The starting design was a 63-residue minibinder that laid two helices against its target, a response regulatory domain-containing protein from Pseudomonadota.

Target sequence: MRHLLIIEDDDDLRHELVELVEALGGHAIGARSGHEALVLLDGACSVDVILCDLRLKAESGLDVLRMLRHRRSTSTTEPTMYLMTGHLDLTAAALSDIATTTSGLFTKPLRTATLRALVAGQTGSTGDA

Starting binder sequence: MKGKNVYKYFLRRKRLYKEAKKILKEAIKKKADEELIEFYRNKEDLNYEDLIEMKKILKRKSQ

All structures and effects on binding described here were computed, not measured.

On the binder's first helix, Y9 sat among target L13, E16, L17, L20 and P109 and hydrogen-bonded to the backbone of L110. Binder K8 and R12 formed salt bridges with target D12 and E16, respectively, while binder N5 and V6 lay against target E19. On the second helix, D50 hydrogen-bonded to target T112, E53 paired with target R116, and M54 and I57 covered target L20.

## Round 1: Y7F+L16E

With Y7F+L16E, the binder was expected to bind more tightly. Binder position 7 made no lasting target contact with either ring, and position 16 rested on target P109 before and after. Binder M54 lost target T112, and binder I57 lost target L20. These contacts did not explain the gain, and neither swap could be credited alone. Both entered the baseline, the best design so far.

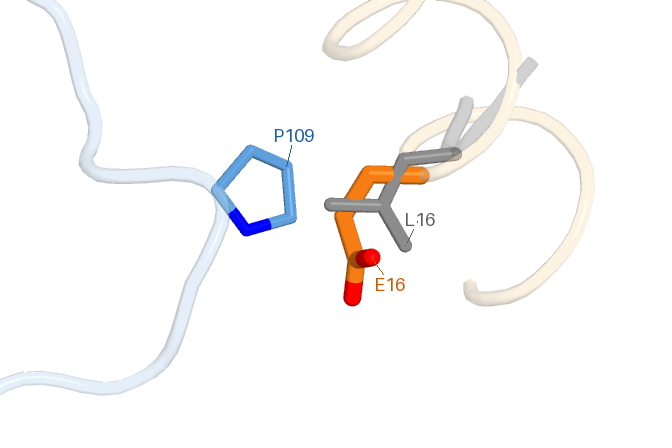
Binder L16E beside target P109, with the old side chain gray, the new one orange and the target blue. These views use one predicted model apiece and draw its polar contacts as dashes; only those that persist from model to model count as bonds in the text.

## Round 2: E16A

The E16A swap seemed to help predicted binding. Alanine kept the contact with target P109, so a methyl group apparently sufficed. It also favors helices and avoids placing a charge against the nonpolar proline ring, either of which may have contributed. A16 was carried forward with F7.

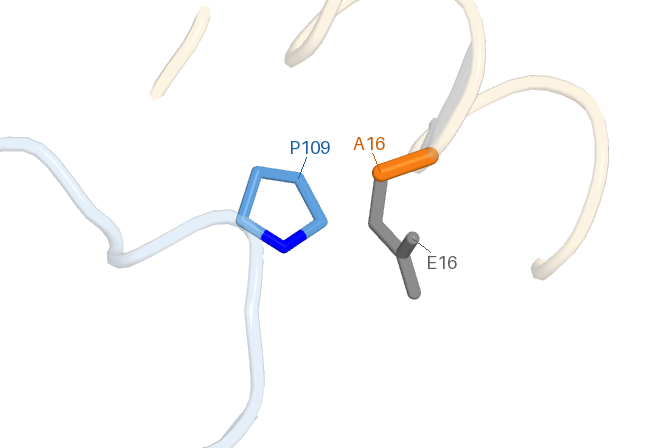
Binder E16A beside target P109.

## Round 3: M54L

Variant M54L showed a large loss in predicted affinity. Methionine had rested on target L20, but with leucine the binder could not be placed reliably. Both residues are hydrophobic, which suggested that the site depended on methionine's flexible, unbranched shape.

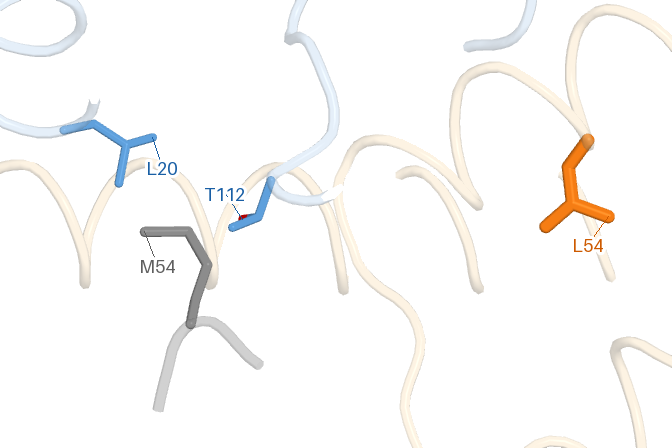
Binder M54L, laid onto the earlier design's pose, with target L20 and T112.

## Round 4: I57F

The I57F mutant looked like a large step backward in modelled binding. Isoleucine had touched target L24, whereas phenylalanine met A23, and binder R12 stopped packing against target E16. The rigid ring probably fitted this spot less well than a compact aliphatic group.

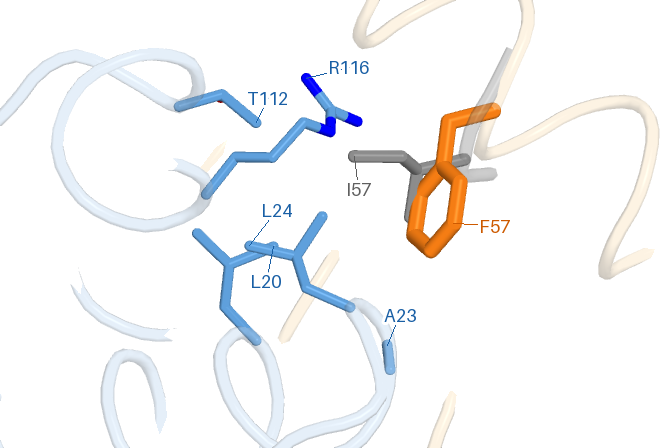
Binder I57F with target L20, A23, L24, T112 and R116.

## Round 5: V6R

With V6R, the binder was expected to bind less tightly. Valine had packed against target E19 and L20. Arginine added a salt bridge to E19 but exchanged L20 for A23, and binder Y9 lost target P109. The new charge pair apparently did not repay the lost nonpolar packing.

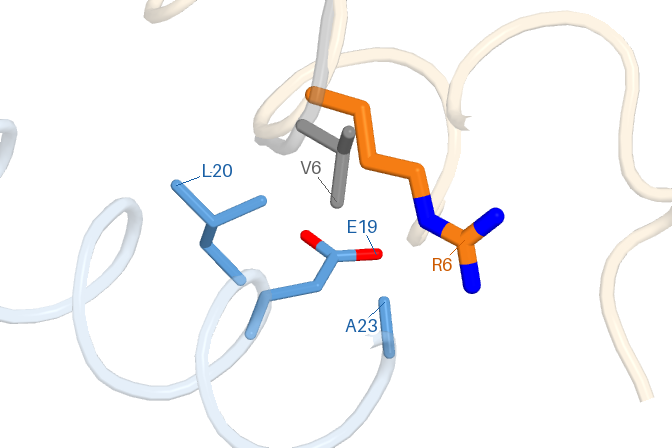
Binder V6R with target E19, L20 and A23.

## Round 6: R12H

The R12H swap seemed to hurt predicted binding badly. Arginine had lain along target L13, E16 and P109, forming a salt bridge with E16. Histidine, shorter and mostly neutral, kept P109 but lost L13 and offered E16 only a hydrogen bond. Both reach and charge probably mattered.

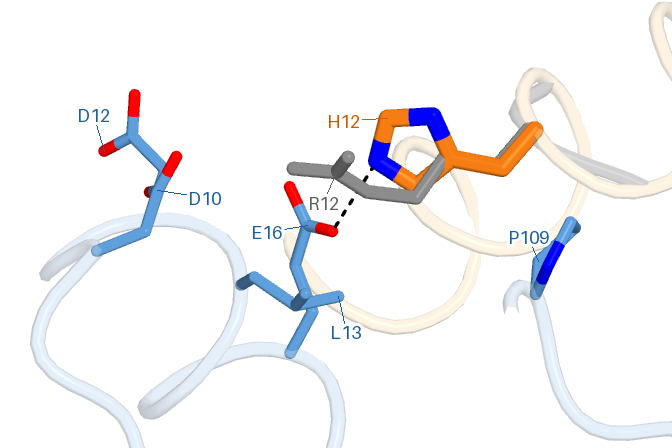
Binder R12H with target D10, D12, L13, E16 and P109.

## Round 7: R12E

For variant R12E, computed affinity fell steeply. No dependable bound arrangement emerged, so new contacts could not be read. Replacing the positive partner of target E16 with an acid plausibly turned attraction into repulsion.

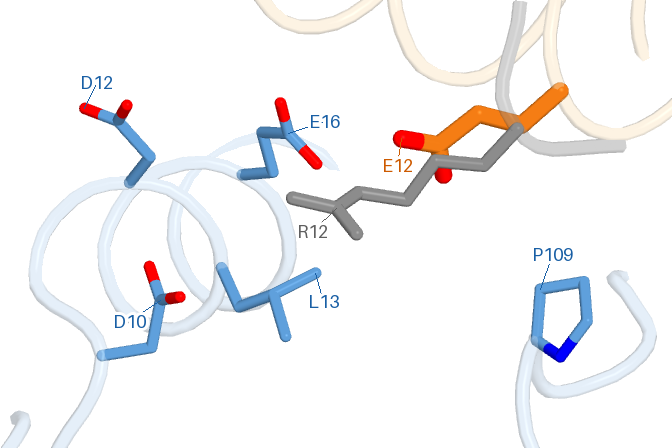
Binder R12E with target D10, D12, L13, E16 and P109.

## Round 8: N5Y

The N5Y mutant looked like a wash in the predictions and was not kept. Like asparagine, tyrosine lay against target H15, E16 and E19, although the hydrogen bond to E19 now came from its backbone. Binder M54 also regained target T112. Position 5 appeared to have room for a ring without profiting from it.

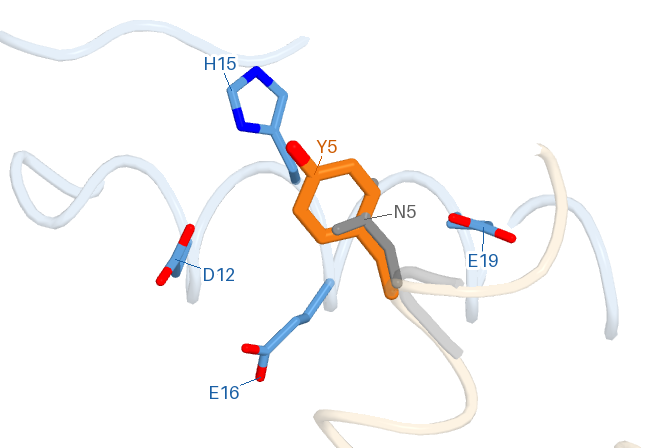
Binder N5Y with target D12, H15, E16 and E19.

## Round 9: Y9W

With Y9W, the binder was expected to bind far less tightly. Tryptophan kept target L13, L17 and L20 but traded E16 and P109 for L110 and L115, and hydrogen-bonded to T112 instead of the L110 backbone. Binder R13 picked up that backbone, yet both it and binder R12 lost packing against target P109, and binder V6 left target L20. The larger ring seemed to gain its contacts at its neighbors' expense.

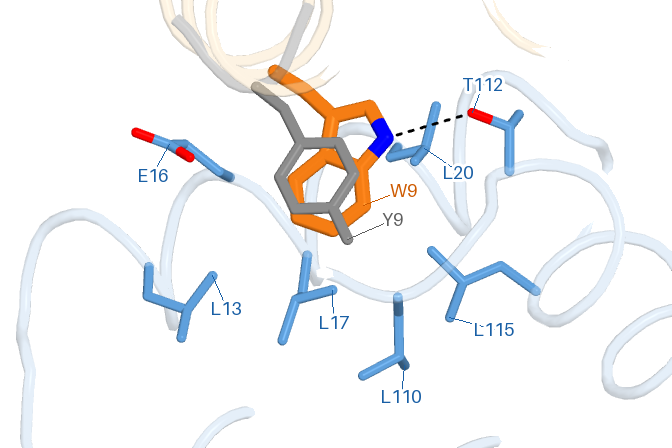
Binder Y9W with target L13, E16, L17, L20, L110, T112 and L115.

## Round 10: M54W

The M54W swap seemed to hurt modelled binding severely. Tryptophan touched target L20 as methionine had, but binder I57 lost target L24. The bulky indole may have kept the second helix from settling closely.

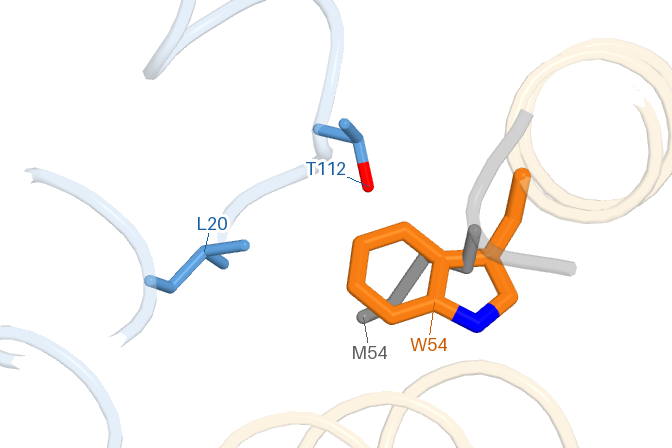
Binder M54W with target L20 and T112.

## Round 11: K61H

Variant K61H showed essentially no change in predicted affinity. Lysine had only grazed target A23, and histidine made fuller contact. A polar ring against a methyl group presumably offered little, and the baseline retained K61.

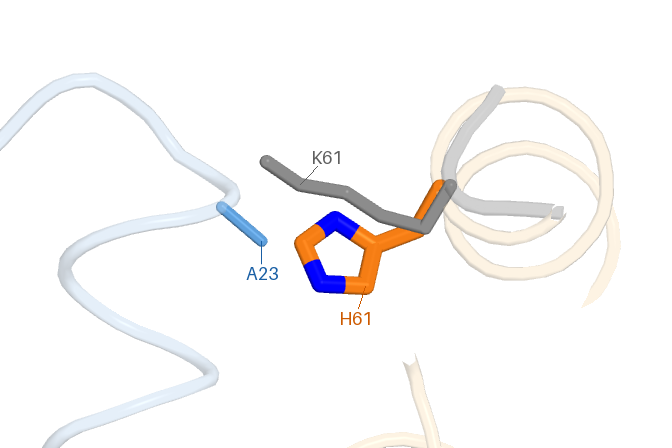
Binder K61H beside target A23.

## Round 12: G3R+M54N

The G3R+M54N mutant looked like a major setback for predicted binding. Binder position 3, in a loop, only brushed target E19 with either residue. N54 gave up target L20 for a hydrogen bond to T112, while binder Y9 and R12 both lost target P109. Lost hydrophobic cover at position 54 was the likelier cause, though the swaps were not separated.

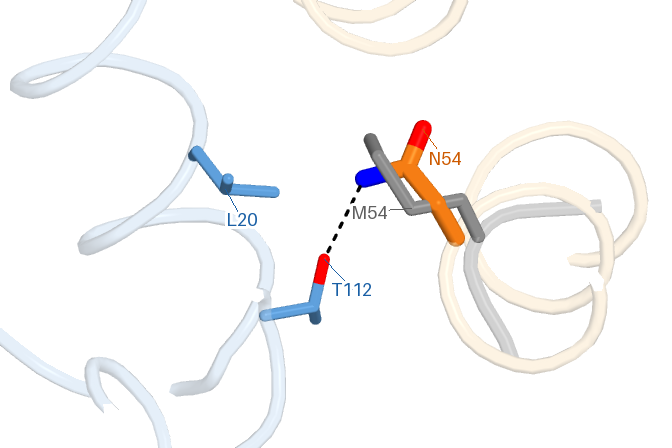
Binder M54N with target L20 and T112.

## Round 13: M54E+K61R

With M54E+K61R, the binder was expected to bind much more weakly. Binder R61 settled against target A23, while binder E54 left target L20 and hydrogen-bonded to T112. Binder D50 lost both of its hydrogen bonds to that threonine and gained a salt bridge with target R111. The two binder acids may have competed for one partner, although neither swap was tested alone.

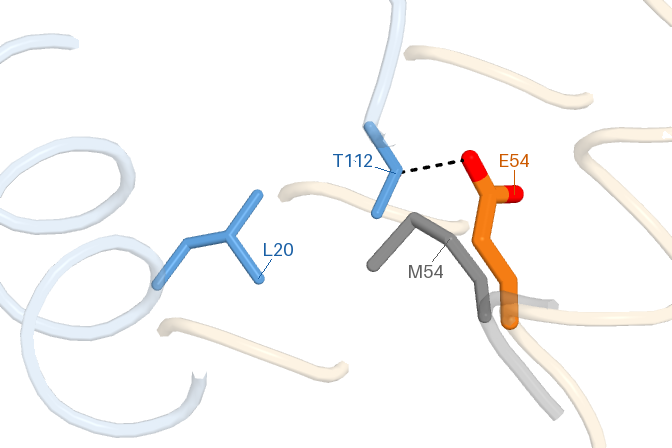
Binder M54E with target L20 and T112.

## Round 14: N5Y+R13M

The N5Y+R13M pair seemed to hurt computed binding. Y5 kept asparagine's packing partners. M13 still touched target P109 but lacked arginine's hydrogen bond to its backbone and the contact with target R111. Binder Y9, R12 and D50 also lost contacts. Because N5Y alone had been neutral, the loss pointed to R13M, whose side chain cannot donate a hydrogen bond.

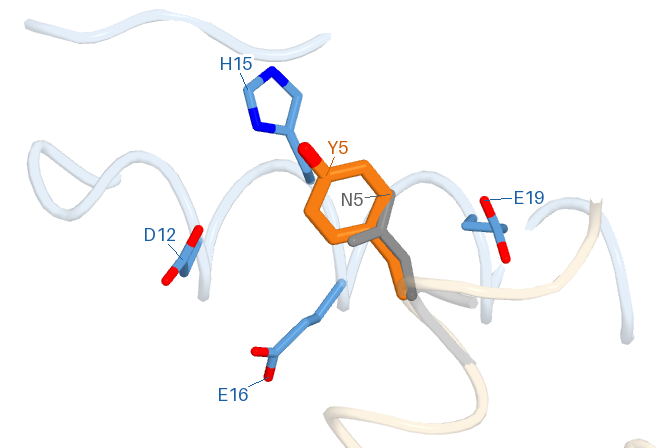
Binder N5Y with target D12, H15, E16 and E19.

## Round 15: N5Q+A16G

Variant N5Q+A16G suffered a large loss in predicted affinity. Binder N5 had hydrogen-bonded to target E19 and binder A16 had touched target P109, but the variant's placement was too uncertain to interpret. Glycine removes the contacting methyl group and tends to loosen helices, a plausible cause that this round could not isolate.

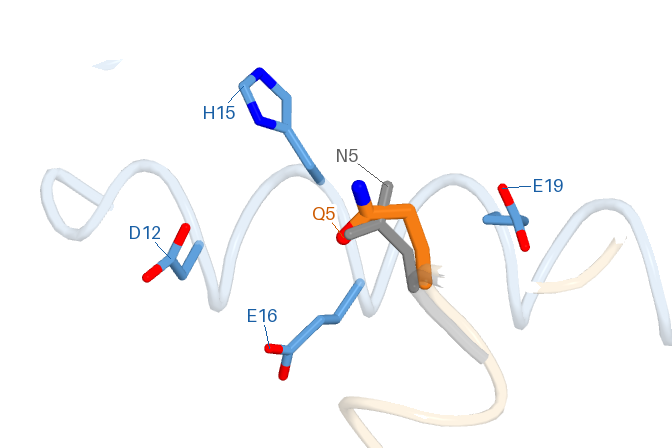
Binder N5Q with target D12, H15, E16 and E19.

## Round 16: N5Q+S62A

The N5Q+S62A mutant looked level with the baseline in the predictions and was set aside. Q5 kept target H15, E16 and E19, and both its backbone and that of binder K4 hydrogen-bonded to E19. Binder position 62 stayed out of steady contact. The tolerance of Q5 here strengthened the case against glycine in the preceding round.

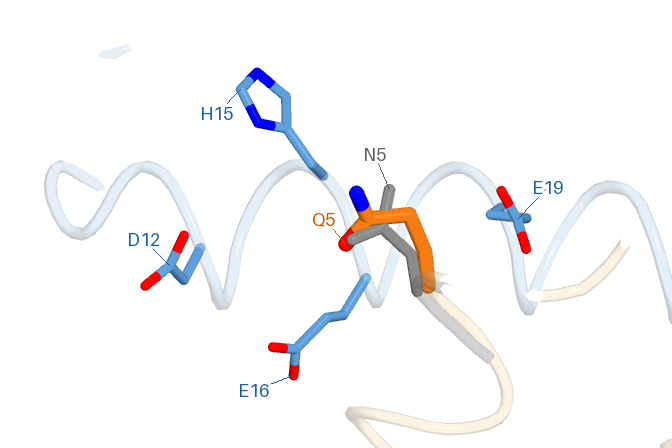
Binder N5Q with target D12, H15, E16 and E19.

## Round 17: I57Y

With I57Y, the binder was expected to bind far less tightly. Tyrosine gave up isoleucine's contact with target L24 and scarcely reached A23. Binder L46 gained target R111, but binder R12 again lost packing against target E16. The resemblance to I57F suggested that aromatic rings suited this position poorly.

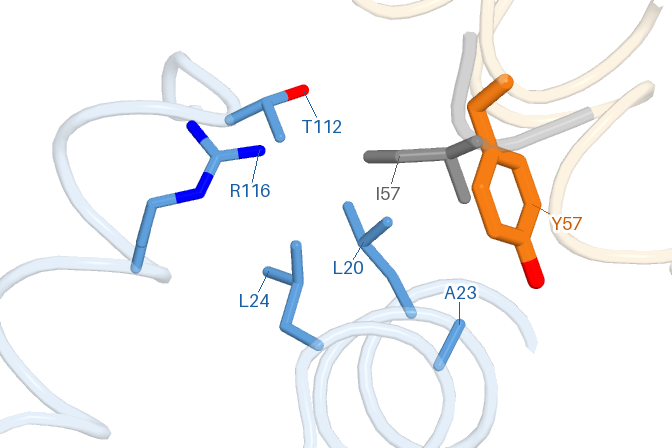
Binder I57Y with target L20, A23, L24, T112 and R116.

## Round 18: K61L

The K61L swap seemed to help predicted binding. Leucine packed against target A23, which lysine had only skimmed, although binder I57 lost target L24. Histidine had reached the same alanine without benefit, so the gain probably came from making the contact nonpolar. L61 joined the baseline.

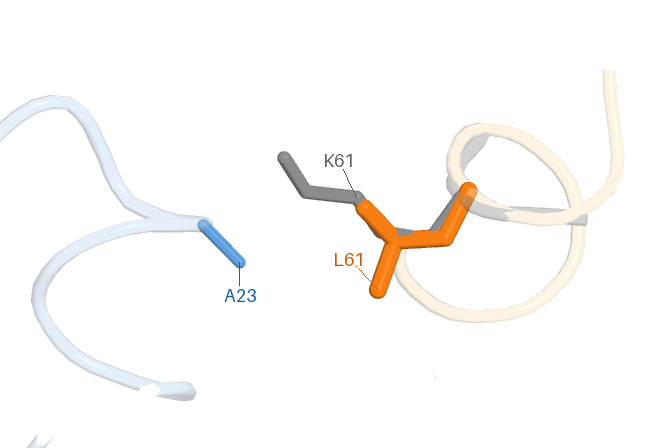
Binder K61L beside target A23.

## Round 19: D50S+M54S

Variant D50S+M54S showed a steep drop in computed affinity and yielded no trustworthy model of the complex. Binder D50 had hydrogen-bonded to the backbone and side chain of target T112, and binder M54 had covered target L20. Serine was probably too small to fill these roles, though each swap's share remained unknown.

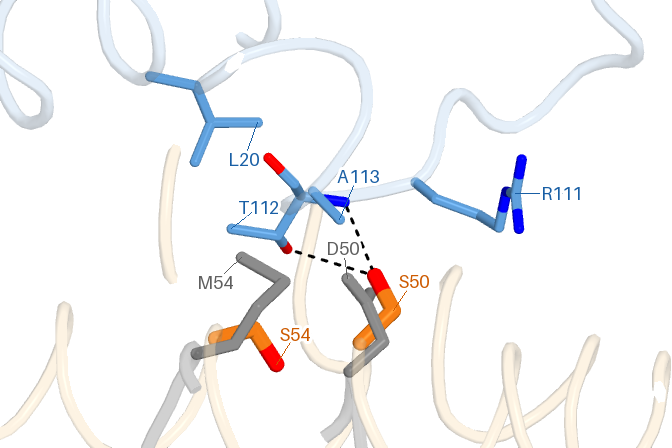
Binder D50S+M54S with target L20, R111, T112 and A113.

## The resulting design

The best design carried Y7F+L16A+K61L. It was predicted to bind far better than the start, through a confidently modelled interface.

Final binder sequence: MKGKNVFKYFLRRKRAYKEAKKILKEAIKKKADEELIEFYRNKEDLNYEDLIEMKKILKRLSQ

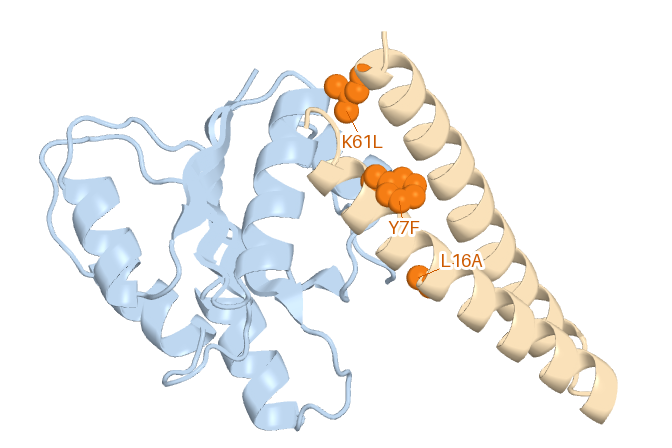
The final complex, with the target pale blue, the binder pale orange and the side chains that differ from the start as orange spheres.

On the binder's first helix, the predictions favored tyrosine at position 9 among the target's leucines, valine at 6 against target L20, arginine at 12 for target E16, and arginine at 13 for the backbone of target P109. Alanine served best at position 16, while position 5 tolerated asparagine, glutamine or tyrosine. On the second helix, they favored methionine at 54 over target L20, isoleucine rather than a ring at 57, and leucine at 61 against target A23. Binder D50 held target T112 in the best design, though it was never varied alone, and the salt bridges of binder K8 and E53 went untested.

The predictions argued against enlarging binder Y9, replacing binder R12 or R13, trading nonpolar packing for a charge at position 6, and probably glycine at 16. Every variant that replaced binder M54 was predicted to bind far worse, even when the replacement was hydrophobic.